Side-chain changes in an antibody Fv designed against a pyridoxamine 5'-phosphate oxidase family protein

The target is a pyridoxamine 5'-phosphate oxidase family protein from Aeriscardovia sp.

Target sequence: MKLTEEMKDFVNHNLCYVATESDEGKLDLGPKMSMQVLDDSHLMYYERTAGQTYRNLEANGKICIASANLQEKKGFRFYGKVVLHRDGKIFEDACKYAETHSLKKPTVVPVIEVTEIQYLDPARAGKNYEG

Starting Fv, numbered sequentially along each chain: VH: QVQLQETGGGLVQPGGSMKISCVTSGFFLFFGTISWVRQSPGKGLEWVAEINIMFDETTTYYAPSVKGRFTVSRDDSQNMVYLQMNNLRAEDTGIYYCAQSTFFRYDFLYWGQGTTVTVSS VL: DIVLTQTPLTLPVSPGQRATISCRASQSIPETGLHGINWYQQKPGQPPKLLVHAGKFLYSGVPARFSGSGSGTDFTLTIHPVEPEDFATYYCQQKDEPPLTFGGGTKLEIK

Structure prediction before any mutation:
């Protein structure tokens, strides 16, 4: 699913939270400050902690990404298919970023092919973007 | 809605000191990145310094050209970010902008109008 | 430090024509949201305005006649067709490695 220019600006310039679920149904929700647009249909972030979010993604790949901006009264929720990158250019670029910024090296780079987008704006809350 | 305004520029002699300010409007002062970017005819746009604000935590970074001479600080009670400039040199002359981005992203979305600093005898 | 070299320094062009501005980096730069080349427009007496982020993504509200492209060390901003309001100075900026650096600027002038 192609992201609009508005969605790409929003993801690249606002804090995103990632929700995942264990196979046993326990929810996990946390901010991923490195969430970013990879291309017109993919998001990615740098998983440095390798905590519950990572374990949930590895087990079942279920993900929901949400971001809202109170001042702009805008928000989006993204769903998608996750591929976990542990090598290759995407992973190498993430490792270089960590090195040059004195951050912990990522364990993995989750890449999300976006498949469903919902608005979180007050006027459009819960509506699907139809593509 | 997001507004940035620089104040405090002017004329200063080489070796002198000056403090310039960036007044912010909105919630950005407690979460985000404020950078100082200067502009001169000889060097164009130059990133100078930044302050990264994560609630009660801050970190600062400086360009090599100013490290040890410039200090960035904040005053949340007045929604202000400051740039203290010491041991000023002629090459520090320029228009100083404060600019806002998020989370070390360095996409400067909001800029003030700039304040001019002139270092001259 | 990553040095960005913009060419040309001055680009005379008539409205309706295509303008191509080049930015060459001293080392390879990835093209993702935390990396890449940004492009800014600046008119006299105004601060810079973001046009393109991460090499190729248009900032919201930027006209579709602007496009960013390139990879590795060679990046371009293209304006097609040039409109009268596009006469300004354009800067590239890298965000891949500290310290952040800008190109020297390209002044787009009416021919």
């Amino acid at each position: 699913m192609k992201l609009t220019e508005e969605m790409k600006d929003f993801v690249n310039h606002n804090l995103c939270y990632v929700a995942t679920e264990s196979d046993e149904g326990k929810l996990d929700l946390g901010p991923k400050m490195s969430m970013q647009v990879l291309d017109d249909s993919h998001l990615m972030y740098y998983e440095r902690t390798a905590g519950q979010t990572y374990r949930n993604l590895e087990a079942n790949g279920k993900i929901c990404i949400a971001s809202a901006n109170l001042q702009e009264k805008k928000g989006f929720r993204f769903y998608g298919k996750v591929v976990l990158h542990r090598d290759g250019k995407i992973f190498e670029d993430a490792c270089k970023y960590a090195e040059t910024h004195s951050l912990k090296k990522p364990t993995v780079v989750p890449v999300i092919e976006v498949t469903e987008i919902q608005y979180l704006d007050p006027a459009r809350a819960g509506k699907n973007y139809e593509g | 809605q997001v507004q940035l305004q620089e104040t405090g520029g002017g004329l200063v002699q080489p070796g002198g000191s000056m403090k310039i300010s960036c007044v912010t409007s909105g919630f950005f002062l407690f979460f985000g990145t404020i950078s100082w970017v200067r502009q001169s005819p000889g060097k164009g746009l130059e990133w100078v310094a930044e302050i990264n604000i994560m609630f009660d935590e801050t970190t600062t970074y400086y360009a090599p050209s100013v490290k040890g001479r410039f200090t960035v600080s904040r005053d949340d009670s007045q929604n202000m970010v400051y740039l203290q400039m010491n041991n000023l040199r002629a090459e520090d002359t320029g228009i100083y902008y404060c600019a806002q981005s998020t989370f070390f992203r360095y996409d400067f979305l909001y800029w003030g109008q700039g304040t001019t600093v002139t270092v001259s005898s | 430090d990553i040095v960005l070299t913009q060419t040309p320094l001055t680009l005379p062009v008539s409205p309706g024509q295509r303008a191509t501005i080049s930015c060459r980096a001293s080392q390879s730069i990835p093209e993702t949201g935390l990396h890449g080349i940004n492009w800014y427009q600046q008119k006299p007496g105004q601060p810079p305005k973001l046009l393109v982020h991460a090499g190729k993504f248009l900032y919201s509200g930027v006209p579709a006649r602007f496009s960013g492209s390139g990879s590795g060390t060679d990046f371009t901003l293209t304006i097609h067709p040039v409109e009268p309001e596009d006469f300004a100075t354009y800067y590239c900026q890298q965000k891949d490695e500290p310290p952040l650096t800008f190109g020297g600027g390209t002044k787009l002038e009416i021919k």

All structures and binding outcomes here are computed predictions, and none comes from an assay.

The first variant changes the binder by heavy-chain F27T, and what follows for predicted binding is no net effect. The phenylalanine in CDR-H1 lies against target Q71, which the smaller threonine only grazes, so this contact seems dispensable. The starting design remains the baseline.

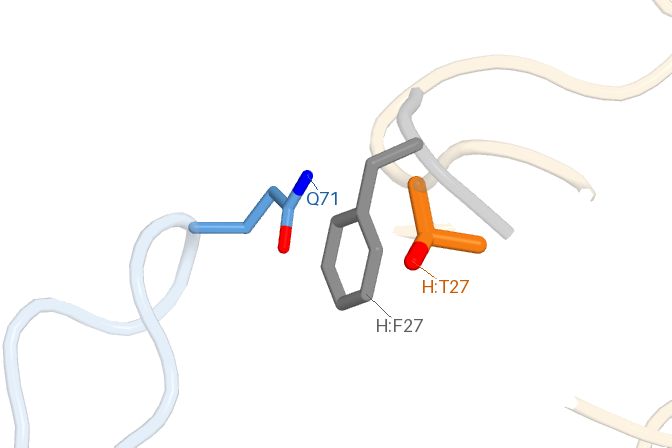
Heavy-chain F27T near target Q71, with the old binder laid onto the new pose, the old side chain in gray, the new one in orange and target residues in blue. These views use one predicted model apiece and draw its polar contacts as dashes; the discussion ignores those that don't recur across predictions.

Heavy-chain D107E, when placed in the baseline, leaves predicted binding about where it was. The CDR-H3 aspartate both hydrogen bonds to target H13 and packs against it. The longer glutamate keeps the bond without the packing, suggesting that either acid can serve the histidine. The change is not kept.

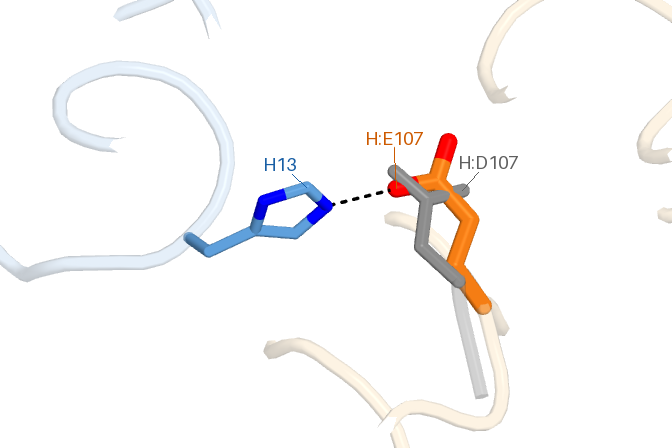
Heavy-chain D107E beside target H13.

The thing to know about light-chain L58F is that it greatly weakens the modelled interaction. The CDR-L2 leucine hydrogen bonds through its backbone to target E5, on a helix. The variant cannot be placed reliably on the target, so the idea that the ring fits poorly is only a guess. L58 stays.

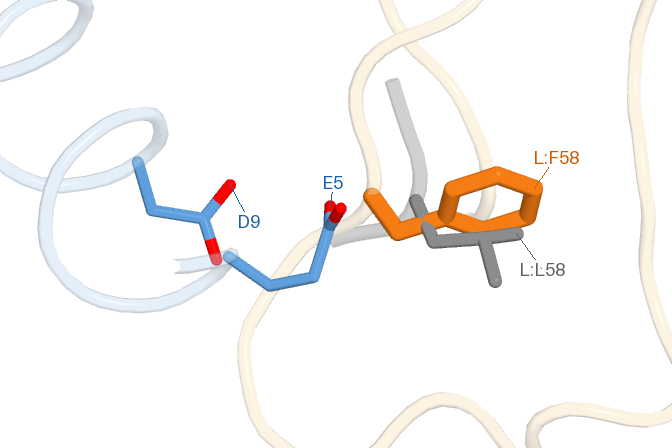
Light-chain L58F near target E5 and D9, with the variant laid onto the earlier design's pose.

Adding heavy-chain R105Y should make binding little different. The CDR-H3 arginine packs against target N12 and hydrogen bonds to the backbone of target M33 and M35. Tyrosine retains the N12 and M35 contacts, gives up the M33 bond and adds packing on target Q36. A positive charge therefore appears optional here. The baseline is unchanged.

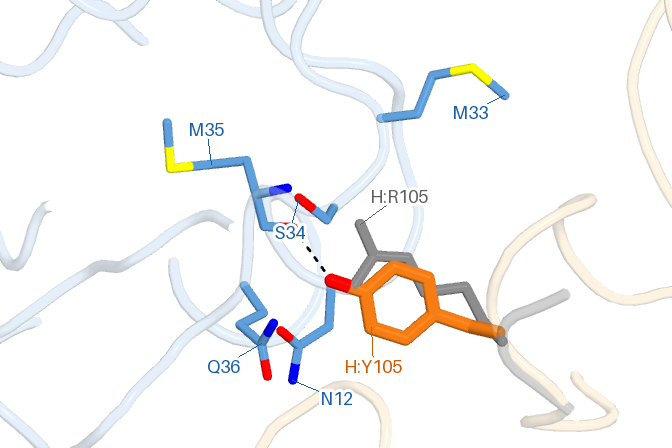
Heavy-chain R105Y among target N12, M33, S34, M35 and Q36.

Under the heavy-chain R105K variant, interaction with the target is predicted to be favored. Lysine keeps the packing on target N12 and the bond to M35, but bonds to the backbone of N12 in place of M33. Its compact ammonium group may suit these backbone carbonyls better than a broad guanidinium or phenol does. Neighboring heavy-chain F104 gains contacts with target Y97 and L103, although it does so with D107E too, without net benefit. This variant becomes the baseline.

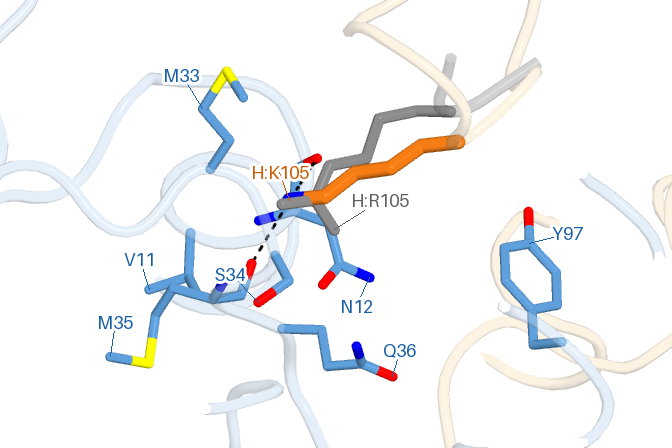
Heavy-chain R105K with target V11, N12, M33 to Q36 and Y97.

The binder is next changed by light-chain Y59R and P98L together, and predicted binding is enhanced. In CDR-L2, the tyrosine rests on target D9 and H13, whereas arginine leaves H13 and forms a salt bridge with D9. In CDR-L3, the proline packs on target H101, while leucine only brushes target T100. The charge pair is a plausible source of the gain, but neither change is tested alone. Both are carried forward.

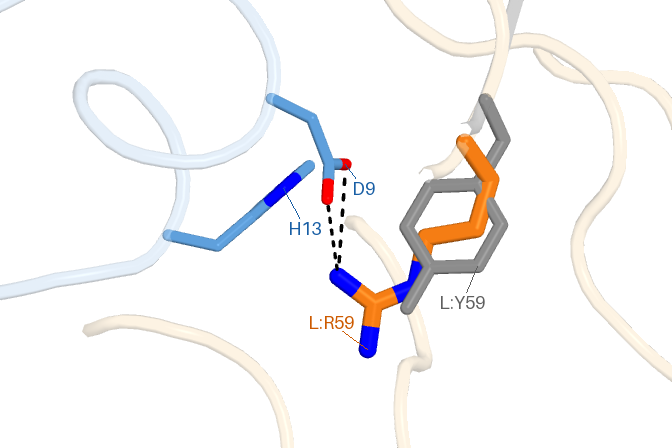
Light-chain Y59R beside target D9 and H13.

Placing heavy-chain F31I in this baseline leaves computed binding essentially as it was. The CDR-H1 ring lies against target M33, and isoleucine hardly reaches it. Other binder residues also cover this methionine, which may explain the tolerance. F31 is retained.

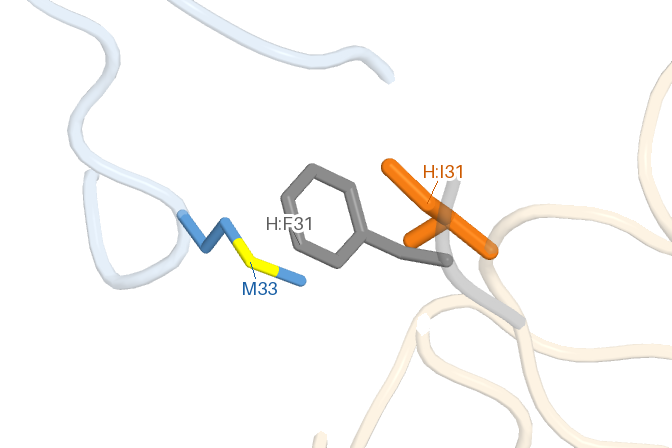
Heavy-chain F31I near target M33.

Heavy-chain T102L strengthens the predicted interaction. In the baseline, this CDR-H3 threonine only packs against target H13. Leucine extends the packing to target N14, and adjacent heavy-chain F103 gains contact with target L15. With the hydroxyl making no bond to the target, a larger nonpolar side chain probably makes better use of the space. The variant becomes the baseline.

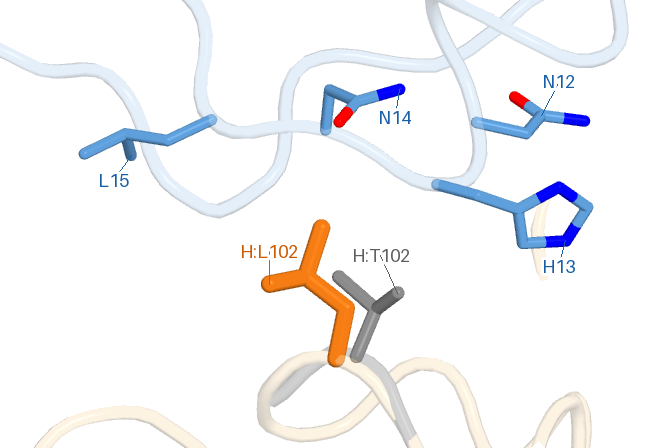
Heavy-chain T102L beside target N12, H13, N14 and L15.

Adding light-chain H35S is expected to make binding weaker. The CDR-L1 histidine hydrogen bonds to the backbone of target D93 and packs against D93 and Y97, on the same helix. Serine is left with only a faint contact to Y97. It can form hydrogen bonds, but seems too short to replace the imidazole. H35 stays.

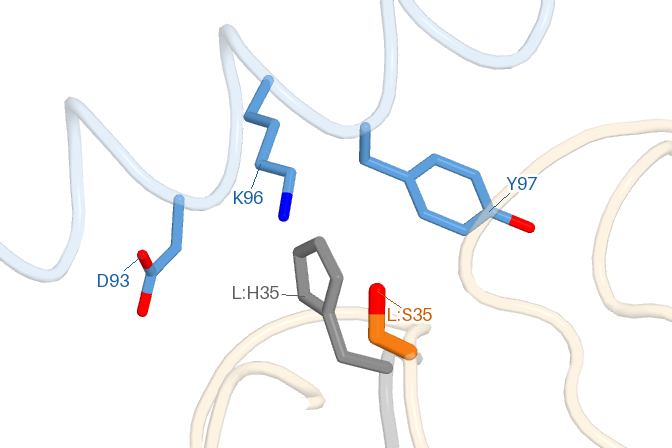
Light-chain H35S near target D93, K96 and Y97.

Under the light-chain K95S variant, modelled interaction with the target is strongly disfavored. Both residues make the same bond from the CDR-L3 backbone to target H101, so the direct contact does not explain the result. Packing is lost elsewhere, including that of light-chain L34 on target Y46, and the lysine may help to organize the binding loops. It is retained.

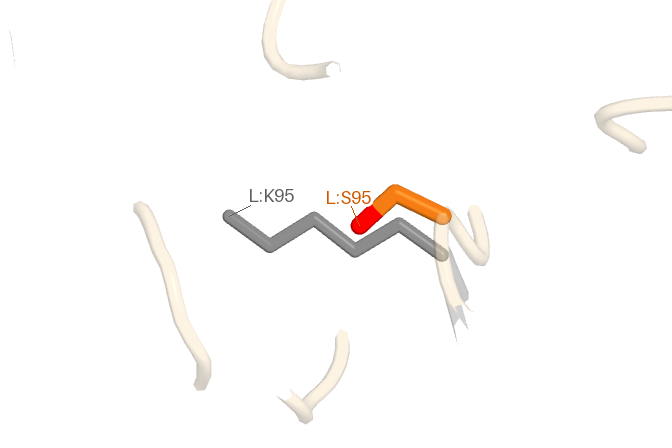
Light-chain K95S, with no target residue close enough to be drawn.

When the binder is changed by light-chain L98V, no net effect on binding is predicted. In the current baseline the leucine packs on target H101, and valine does likewise. The smaller aliphatic side chain is apparently sufficient, but the baseline keeps L98.

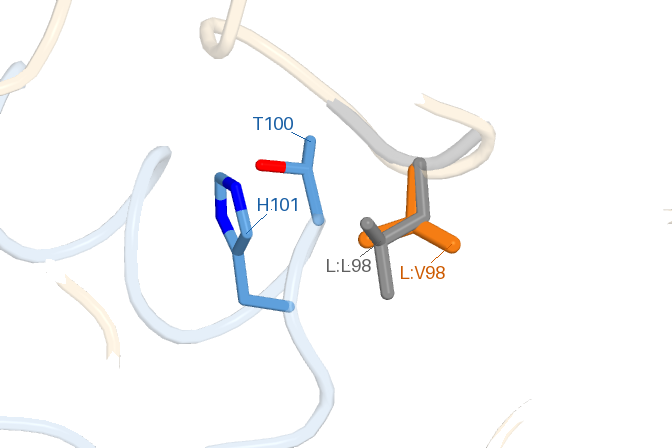
Light-chain L98V beside target T100 and H101.

Light-chain L34K, introduced into the baseline, shifts predicted binding very unfavorably. The CDR-L1 leucine packs against target Q36, Y46 and Y97 and bonds to Q36 through its backbone. Lysine preserves all of these contacts, so the likely cost is that of placing a charge between aromatic residues without an acidic partner. The change is discarded.

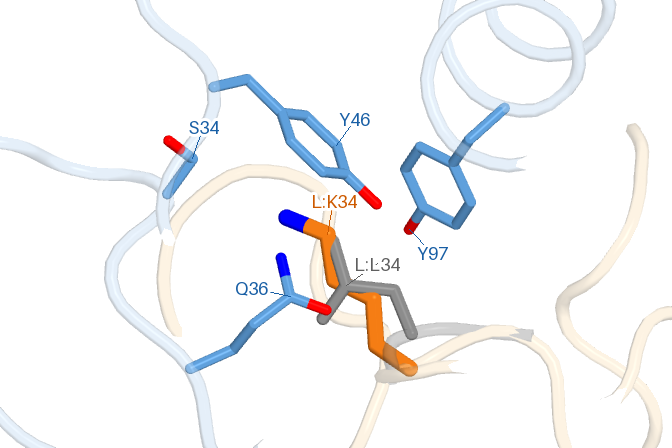
Light-chain L34K among target S34, Q36, Y46 and Y97.

The pair of light-chain L34I and F57L leaves the predicted interaction much the same. Isoleucine keeps the contacts with target Q36 and Y97 but loses Y46. In CDR-L2, the phenylalanine spans target K8, V37 and D39, while leucine reaches only K8. The separate effects are unknown, but the contrast with L34K suggests that nonpolar character matters more than exact shape at position 34. Neither change is kept.

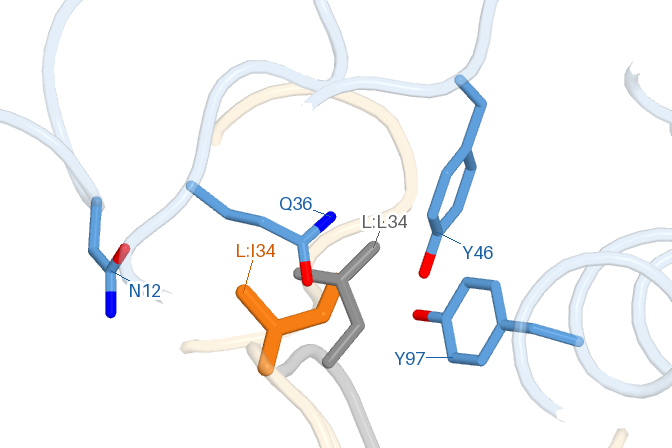
Light-chain L34I with target N12, Q36, Y46 and Y97.

Adding light-chain L58F to the present baseline should make binding weaker. Here the leucine packs against target E5 as well as bonding to it through the backbone. Phenylalanine loses both contacts and only skims target E5 and D9. The rigid ring may keep CDR-L2 from settling against the helix, in line with its earlier result. L58 again stays.

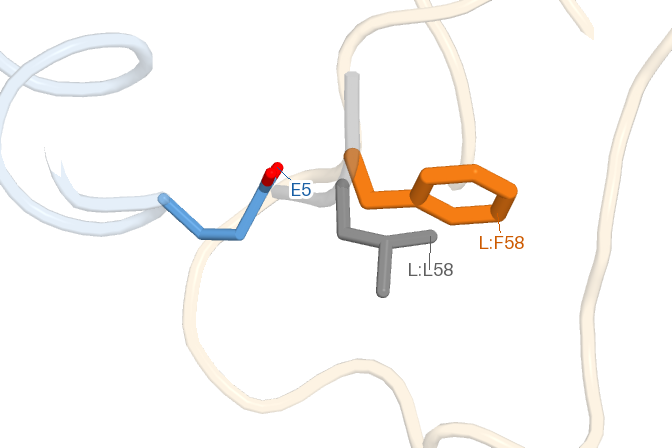
Light-chain L58F beside target E5.

Under the light-chain E97R variant, predicted binding is largely unaffected. Both side chains pack against target T100 from CDR-L3. Arginine also brings its positive charge close to target K96, without an evident penalty, perhaps because the flexible side chains remain solvated. The change is not adopted.

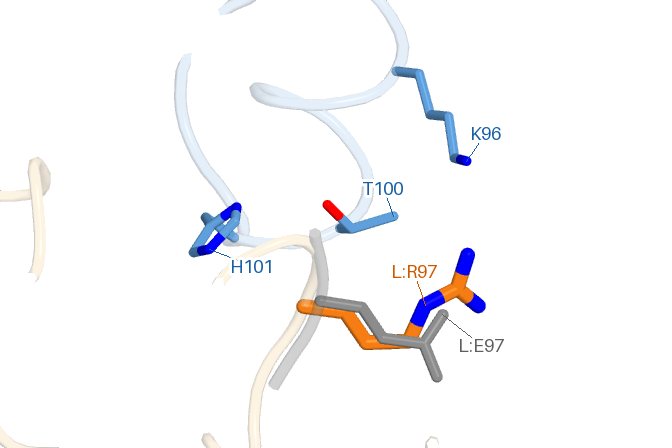
Light-chain E97R near target K96, T100 and H101.

The best design carries heavy-chain T102L and R105K with light-chain Y59R and P98L. It is predicted to bind far better than the starting Fv, and its interface is modelled with confidence.

Final sequence: VH: QVQLQETGGGLVQPGGSMKISCVTSGFFLFFGTISWVRQSPGKGLEWVAEINIMFDETTTYYAPSVKGRFTVSRDDSQNMVYLQMNNLRAEDTGIYYCAQSLFFKYDFLYWGQGTTVTVSS VL: DIVLTQTPLTLPVSPGQRATISCRASQSIPETGLHGINWYQQKPGQPPKLLVHAGKFLRSGVPARFSGSGSGTDFTLTIHPVEPEDFATYYCQQKDELPLTFGGGTKLEIK

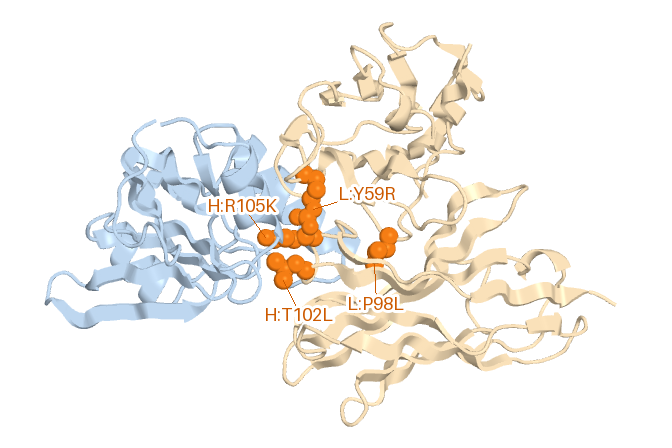
The whole final complex, with the target in pale blue, the binder in pale orange and side chains that differ from the start as orange spheres.

The predictions favor a binder whose CDR-H3 covers target N12 to L15 and the segment from M33 to M35. They prefer leucine at heavy-chain 102 and lysine at heavy-chain 105, where it bonds to the target backbone, and accept either acid at heavy-chain 107 beside target H13. Along the helix bearing target E5 and D9, they favor light-chain L58 and R59, although the arginine is supported only together with P98L. Around target Y46, D93 and Y97, they favor an aliphatic residue at light-chain 34 and histidine at light-chain 35. Light-chain K95 is best preserved, even though its contact is through the backbone. Heavy-chain 27 and 31 and light-chain 97 and 98 appear more tolerant. The changes predicted to be worth avoiding are all in the light chain: lysine at 34, phenylalanine at 58, and shortening to serine at 35 or 95.